# Reshaping an antibody against a Phnomibacter monooxygenase

Let's begin with the surface the antibody covered. On our target, an antibiotic biosynthesis monooxygenase from Phnomibacter, it spanned two helical stretches and an adjoining loop, mixing aromatic rings and small alanines with exposed glutamates.

The target sequence: MQPLTRVVKLTLMPEHIEAFRQIFQEHKQHIAAFEGCLELNAYQDNQEPHVFFTISRWSHTQALDNYRYSEFFKLLWSRVKPMFAAKAVAHSMTVV

The starting antibody Fv: VH: DVQLQESGPSLVKPSQTLSLTCSVTGDSIENNKWSWIRKFPGNRLEYMGYVGGNGDTNYNPSLKSRISITRDTSKNQYYLDLNSVTTEDTATYYCANSGLSYWGQGTLVTVSA VL: DIVLTQSPATLSVTPGNSVSLSCRASQSIIILLHWYQQKSHESPRLLIKFASELQSGIPSRFSGSGSGTDFTLSINSVETEDFGMYFCQQRYDINWTFGGGTKLEIK

The predicted pose of the binder on its target:
């Protein structure tokens, strides 16, 4: 199994920017504690402050899937999805 | 399947360093986070800390001045060093993955003069 | 530190009956609560993740519920192999703490 990088672009309604930051700050360590999560950060676009990217690195695909299908992810996603102005876009990638 | 096995001395004298090894098979040590847990007489469990694949660590604050968890990727092993032990450090020591879904068998370490 | 209080300390049950074990947190941990079983002379075994998610390979007679501060592990129709210690653990803060345990024993 090969490590992978997961990038998720989140486009928020502008009124939800601060709430999203607080939710990520609250839960960054909880996501990072999942088995196989090697790194996790969120980034705000400098030109479009309502656009965020989460970038995480996982030991293998099953580790990412264990997070994405967990009860914790379901809870977290239910809090953030109503904040979106556009559908989340995600890519799972391997280093070249 | 991931398997973990503790090894090291069963008896340590007070003031010495308790040193244990966890050997990991079925997974590469650098691709996960790896934990130490201990169980005291009387059935109390204590999470001691972990070392990550990149070498980062997270330690129980009550142990932070005395604990070191390190790894050796070439041997696929990680280690516990607990300095300045007392009889209160007598416990069964377990290694485990960070998810605590795979555990070693545990090794009893007695701290006694 | 987040303190987890498990009750009762000992629970006596006749096989075939159902039981519930309690874990109460000193502050909200949302659903970041896991349950473990440890039988005599064995290592702990993970049963439940995130309050209610059954770990692969664990019998369906085990279930978990709760959020916030109050959590329950339920065993429907206890079997003789279920006797032993049960521990809850929180992962909300950096210092991952365990509860003091509940001993499940034959009545």
């Amino acid at each position: 199994m090969q490590p992978l990088t997961r990038v998720v672009k989140l486009t928020l309604m502008p009124e939800h920017i601060e709430a999203f930051r607080q939710i990520f700050q609250e839960h960054k360590q909880h996501i990072a504690a999942f088995e196989g999560c090697l790194e996790l950060n969120a980034y705000q676009d400098n030109q479009e402050p309502h656009v965020f990217f989460t970038i995480s690195r996982w030991s293998h695909t099953q580790a990412l899937d264990n997070y994405r299908y967990s009860e914790f992810f379901k809870l977290l996603w239910s809090r953030v999805k109503p904040m979106f102005a556009a559908k989340a876009v995600a890519h799972s990638m391997t280093v070249v | 399947d991931v398997q973990l096995q503790e090894s090291g001395p069963s008896l340590v004298k007070p003031s010495q360093t308790l040193s244990l090894t966890c050997s990991v098979t079925g997974d590469s040590i650098e691709n996960n986070k790896w934990s130490w847990i201990r169980k005291f007489p009387g059935n109390r469990l204590e999470y001691m800390g972990y070392v990550g694949g990149n070498g980062d660590t997270n330690y129980n604050p009550s142990l932070k001045s005395r604990i070191s968890i390190t790894r050796d990727t070439s041997k696929n092993q990680y280690y516990l060093d607990l300095n300045s032990v007392t009889t209160e450090d007598t416990a069964t020591y377990y290694c485990a993955n960070s998810g605590l879904s795979y555990w070693g068998q545990g090794t009893l370490v007695t701290v006694s003069a | 530190d987040i303190v987890l209080t498990q009750s009762p300390a000992t629970l006596s049950v006749t096989p075939g009956n159902s039981v519930s074990l309690s874990c109460r947190a000193s502050q909200s941990i949302i659903i970041l609560l896991h349950w473990y079983q440890q039988k005599s002379h064995e290592s702990p075994r993970l049963l439940i993740k995130f309050a209610s998610e059954l770990q692969s390979g664990i019998p369906s007679r085990f279930s978990g519920s709760g959020s916030g501060t109050d959590f329950t592990l339920s065993i429907n129709s206890v079997e003789t192999e279920d006797f032993g210690m049960y521990f809850c653990q929180q992962r909300y803060d950096i210092n991952w703490t365990f509860g003091g345990g509940t001993k499940l024993e034959i009545k």

The structures and binding effects I'll describe were all computed, not observed. Binder residues carry H: or L: for the heavy or light chain, numbered sequentially along each, while target residues have no prefix. Each design was compared with the parent sequence, meaning the best one so far.

At the outset, the heavy chain gathered around target residues A32 and E35, and the light chain covered H30, A33, F34, E71, F72 and L75.

## L:E53R

We started in CDR-L2, where L:E53 hydrogen-bonded to the backbone of E71. In silico, the arginine variant's affinity declined steeply relative to the parent sequence. L:R53 only grazed Y69, and although H:N54 gained a hydrogen bond to E39, H:S98 lost one to E35. Arginine probably could not replace glutamate as a hydrogen-bond acceptor.

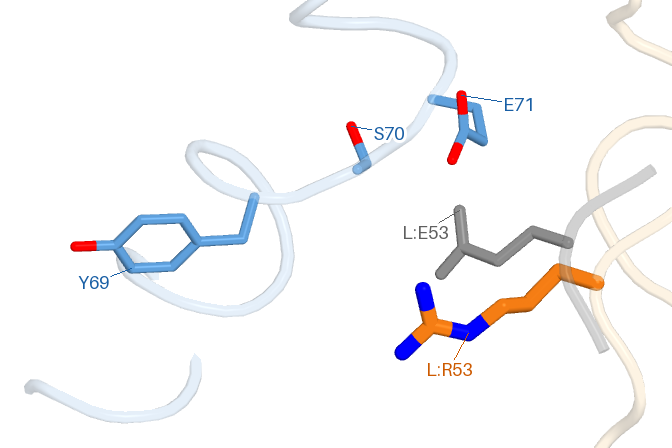
L:E53R beside Y69, S70 and E71, with the old side chain gray, the new one orange and target residues blue. Each close-up shows one of several predicted models, with close polar atoms joined by dashes; the discussion ignores those that don't recur across predictions.

## H:N32L/H:N97K

These asparagines, in CDR-H1 and CDR-H3, both rested against E35. With the pair replaced, predicted affinity was neither gained nor lost. H:K97 formed a salt bridge with E35, but H:L32 merely brushed G36 and S59, and L:W96 left A33. Gains and losses may have cancelled.

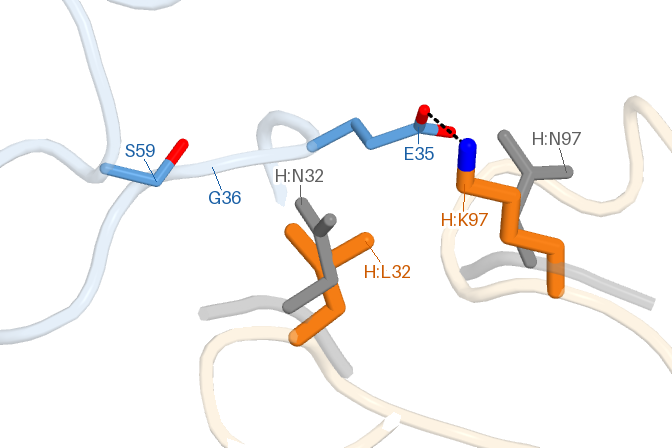
H:N32L/H:N97K with E35, G36 and S59.

## H:K33E/L:F50Y

H:K33 donated a hydrogen bond to the A32 backbone, while L:F50, in CDR-L2, lay against F34 and F72. Judged against the parent sequence, these substitutions conferred greatly diminished predicted binding. No reliable binding arrangement emerged. Glutamate cannot donate lysine's bond, and tyrosine brings a hydroxyl to a greasy patch, so either could have been responsible.

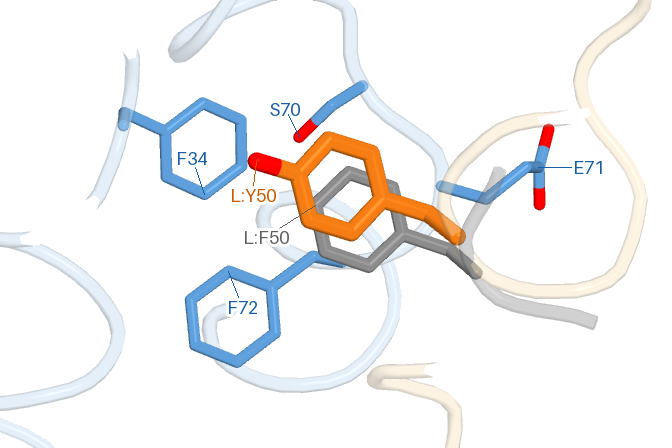
L:F50Y with F34, S70, E71 and F72.

## H:N31Y/H:S98K

H:N31 sat at the fringe, near G36, L38 and S59, whereas H:S98 hydrogen-bonded to E35 through both backbone and side chain. This variant's computed affinity declined. The tyrosine reached P3, and the lysine bonded to the A32 backbone instead of E35. H:K33 lost its own bond to A32, perhaps displaced by the newcomer, and L:W96 came off A33.

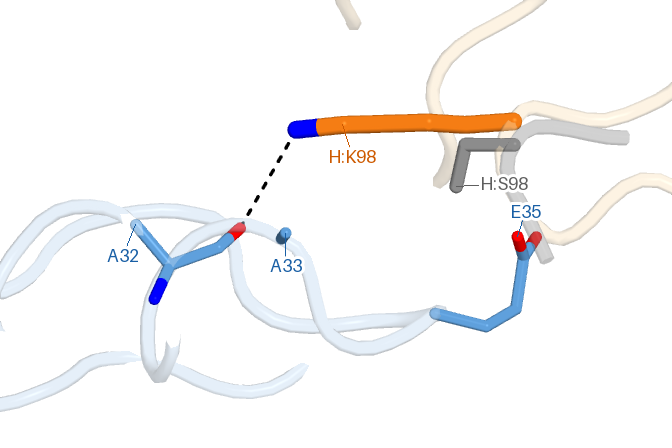
H:S98K with A32, A33 and E35.

## L:L32S

Now to CDR-L1, where L:L32 nestled against H30 and F72. As a result of the change to serine, much of the predicted affinity was lost. The complex could not be modelled with confidence. A small polar residue presumably left those rings without a hydrophobic partner.

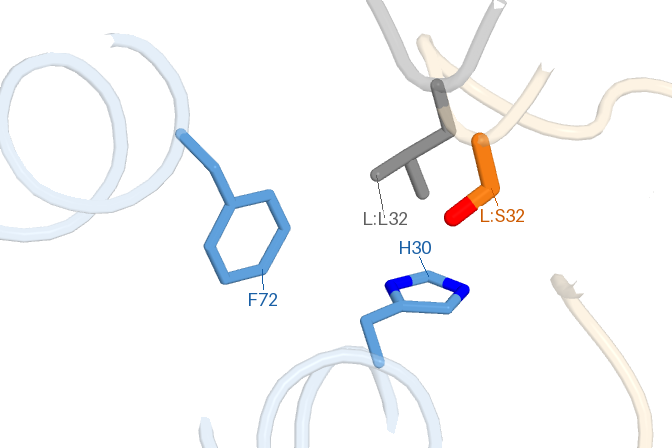
L:L32S with H30 and F72.

## L:Y92L

In CDR-L3, L:Y92 leaned on H30 and made backbone hydrogen bonds to Q29 and H30. Against the parent sequence, leucine conferred sharply diminished predicted binding. The antibody's placement became uncertain. Since leucine retains the same backbone groups, the likely loss was the tyrosine side chain, with its flat ring and hydroxyl.

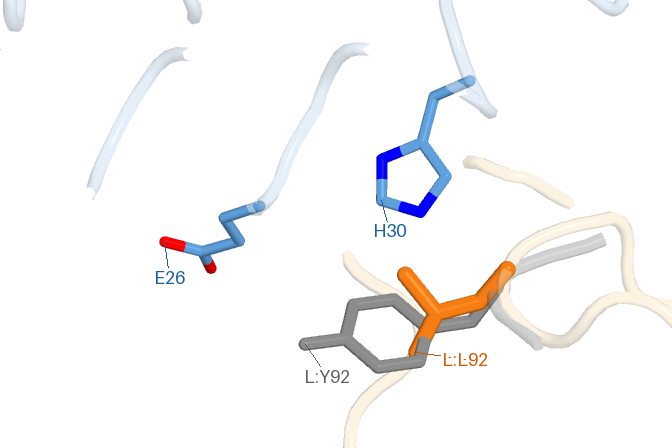
L:Y92L with E26 and H30.

## L:I94T

Further along that loop, L:I94 just skimmed Q29. In silico, the threonine variant's affinity was on par with the parent sequence. Threonine skimmed Q29 too, suggesting that this edge position contributed little either way.

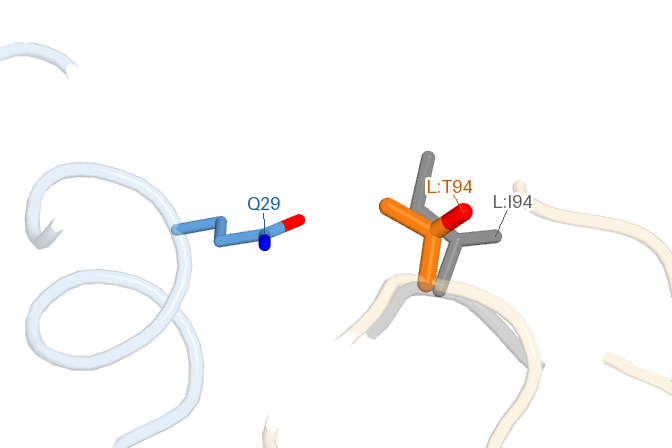
L:I94T beside Q29.

## H:N32D/H:N97L

Here we returned to the asparagines resting against E35. As a result of these substitutions, predicted affinity was gained, and this design became the parent sequence. Both new residues kept touching E35, and H:D32 added a hydrogen bond to the G36 backbone.

Notice the neighbours, too. H:S98 gave up a bond to E35, but the backbones of H:L100 and H:S101 now engaged it, and H:K33 bonded to the F34 backbone. The pair seemed to seat the target loop better, though neither substitution can take the credit alone.

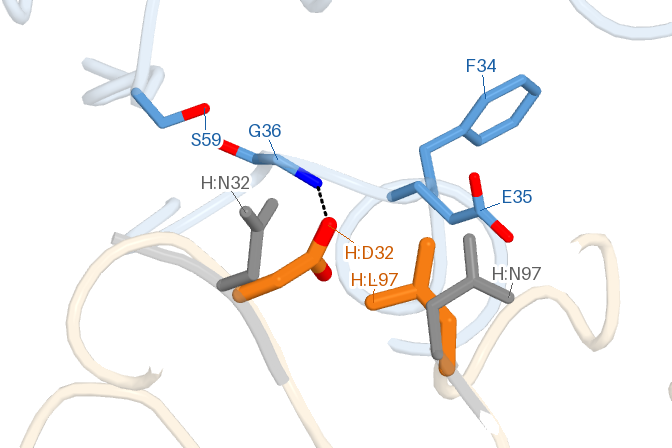
H:N32D/H:N97L with F34, E35, G36 and S59.

## H:N31Y

In the new parent sequence, H:N31 touched S59 and hydrogen-bonded to it through the backbone. Tyrosine, introduced alone this time, conferred no appreciable change in predicted binding. It traded S59 for P3, while H:K33 lost its bond to F34. That tolerance hinted that H:S98K had caused the earlier decline, although the backgrounds differed.

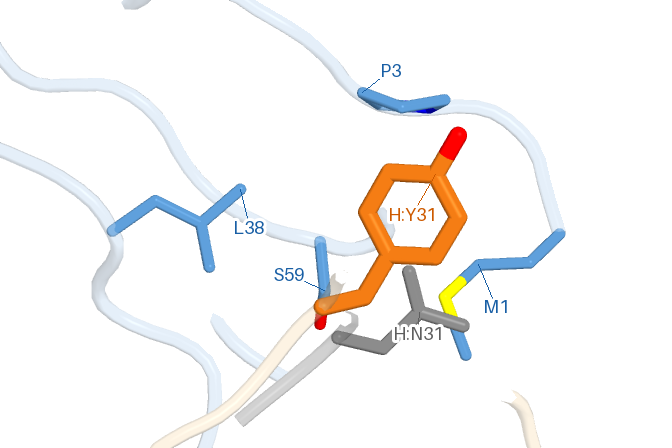
H:N31Y with M1, P3, L38 and S59.

## H:L97I

H:L97 lay against E35, and isoleucine shifted its branch point. The variant's modelled affinity was level with the parent sequence. Contact with E35 persisted, although H:L100 lost its backbone bond there and L:F50 left S70. Either aliphatic shape apparently sufficed.

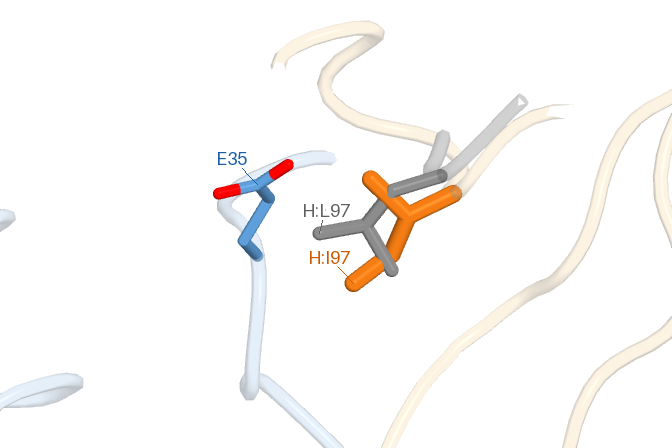
H:L97I beside E35.

## L:L32R

Next, arginine replaced the leucine that sat against H30 and F72. Predicted affinity was lost, by a wide margin. As with serine, no dependable complex emerged. A small polar residue and a long charged one had now both fared badly, which pointed to a need for a well-fitting hydrophobic side chain.

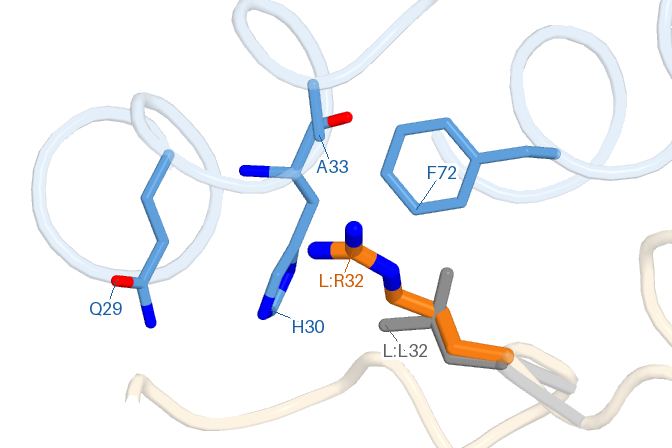
L:L32R laid onto the earlier design's pose, with Q29, H30, A33 and F72.

## H:G99V/L:R91Y

H:G99, in CDR-H3, made a backbone hydrogen bond to E35, while L:R91, in CDR-L3, hardly reached H30 and A33. Judged against the parent sequence, the pair conferred diminished predicted binding.

Yet there were new contacts. Valine touched A33 and E35, and tyrosine pressed against H30 and A33 and bonded to their backbones. The price was the backbone bonding from H:G99, H:L100 and H:S101 to E35. Losing glycine may have distorted the loop, but the substitutions were not tested separately.

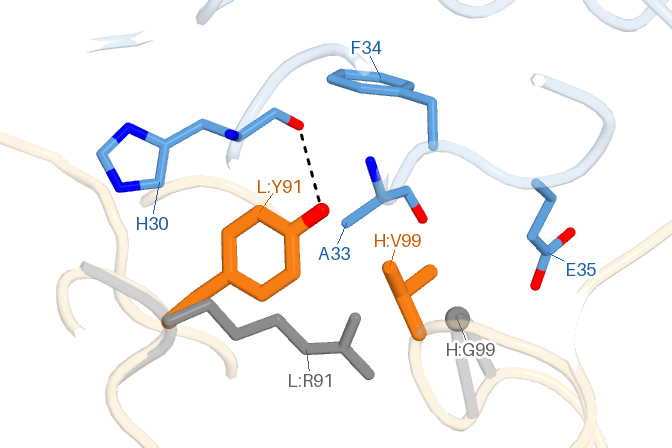
H:G99V/L:R91Y with H30, A33, F34 and E35.

## L:F50W

By this point, L:F50 contacted S70 as well as F34 and F72. In silico, the tryptophan variant's affinity improved over the parent sequence, and it was carried forward. L:W50 kept both phenylalanines and let go of S70. Its broader ring may have covered them better, though the contacts alone did not explain the gain.

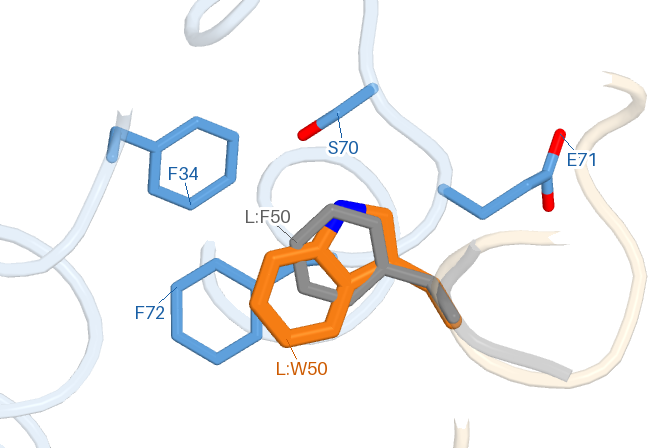
L:F50W with F34, S70, E71 and F72.

## L:W96I

Another tryptophan, L:W96 in CDR-L3, rested on A33. With isoleucine in its place, predicted affinity was lost to a clear degree. The new residue made no lasting target contact, H:K33 slipped from A33 and F34, and L:E53 left S70. Reaching so small a target residue probably required the large ring.

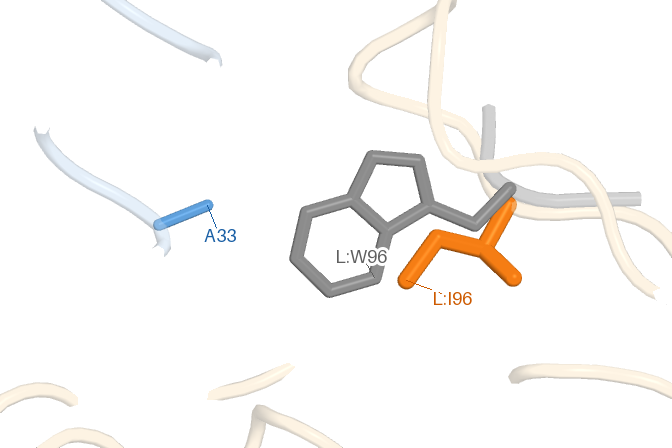
L:W96I beside A33.

## H:S98I

Back in CDR-H3, H:S98 now had only glancing contact with A33 and E35. Judged against the parent sequence, isoleucine conferred improved predicted binding, and it was kept. It fitted against both residues, even as H:K33 lost contact with A33 and its bond to F34. A compact hydrophobic group plausibly filled space that serine left open, without lysine's competing charge.

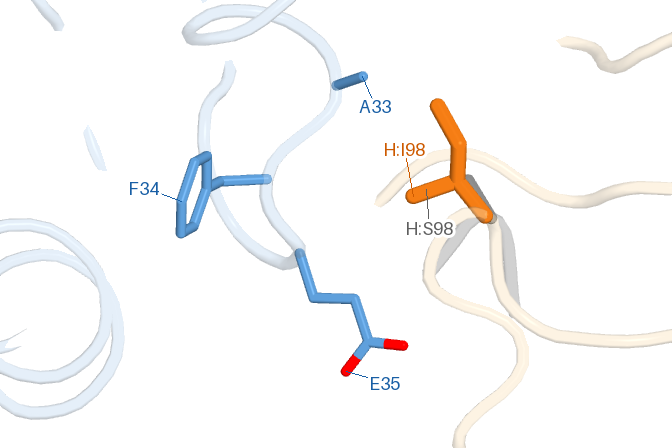
H:S98I with A33, F34 and E35.

## What this target wanted

The best design overall combined H:N32D/H:N97L/H:S98I/L:F50W. It was predicted to bind far better than the starting antibody, with a confidently modelled interface.

Its sequence: VH: DVQLQESGPSLVKPSQTLSLTCSVTGDSIENDKWSWIRKFPGNRLEYMGYVGGNGDTNYNPSLKSRISITRDTSKNQYYLDLNSVTTEDTATYYCALIGLSYWGQGTLVTVSA VL: DIVLTQSPATLSVTPGNSVSLSCRASQSIIILLHWYQQKSHESPRLLIKWASELQSGIPSRFSGSGSGTDFTLSINSVETEDFGMYFCQQRYDINWTFGGGTKLEIK

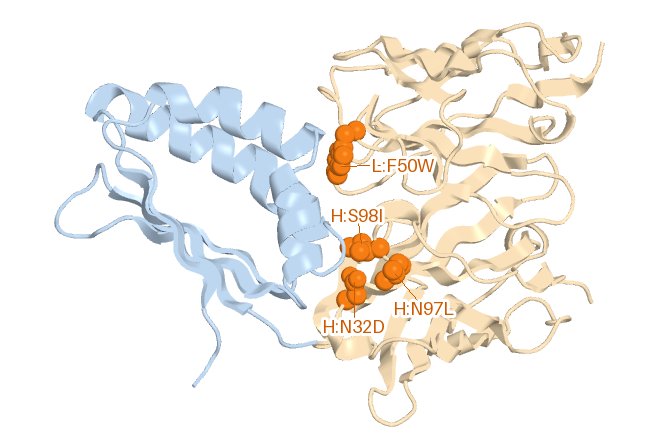
The whole final complex, with the target pale blue, the binder pale orange and side chains that differ from the start as orange spheres.

So what should you take away? Around E35, the predictions favored backbone hydrogen bonds from H:G99, H:L100 and H:S101, flanked by leucine or isoleucine at H:97 and isoleucine at H:98. H:D32 and H:K33 held the neighbouring target backbone at G36 and A32.

On the light chain, they favored leucine at L:32 against H30 and F72, tryptophan at L:50 against F34 and F72, tyrosine at L:92 by H30 and E26, and tryptophan at L:96 over A33. Glutamate at L:53 suited the E71 backbone. The peripheral H:31 and L:94 tolerated the changes tried.

The predictions argued against polar or charged residues at L:32, arginine at L:53, and aliphatic replacements for L:Y92 or L:W96. H:K33E, L:F50Y, H:S98K, H:G99V and L:R91Y remained suspect, but only as members of pairs. Finally, adding a salt bridge or extra contacts did not guarantee better predicted binding, and the gains came with the backbone grip on E35 intact.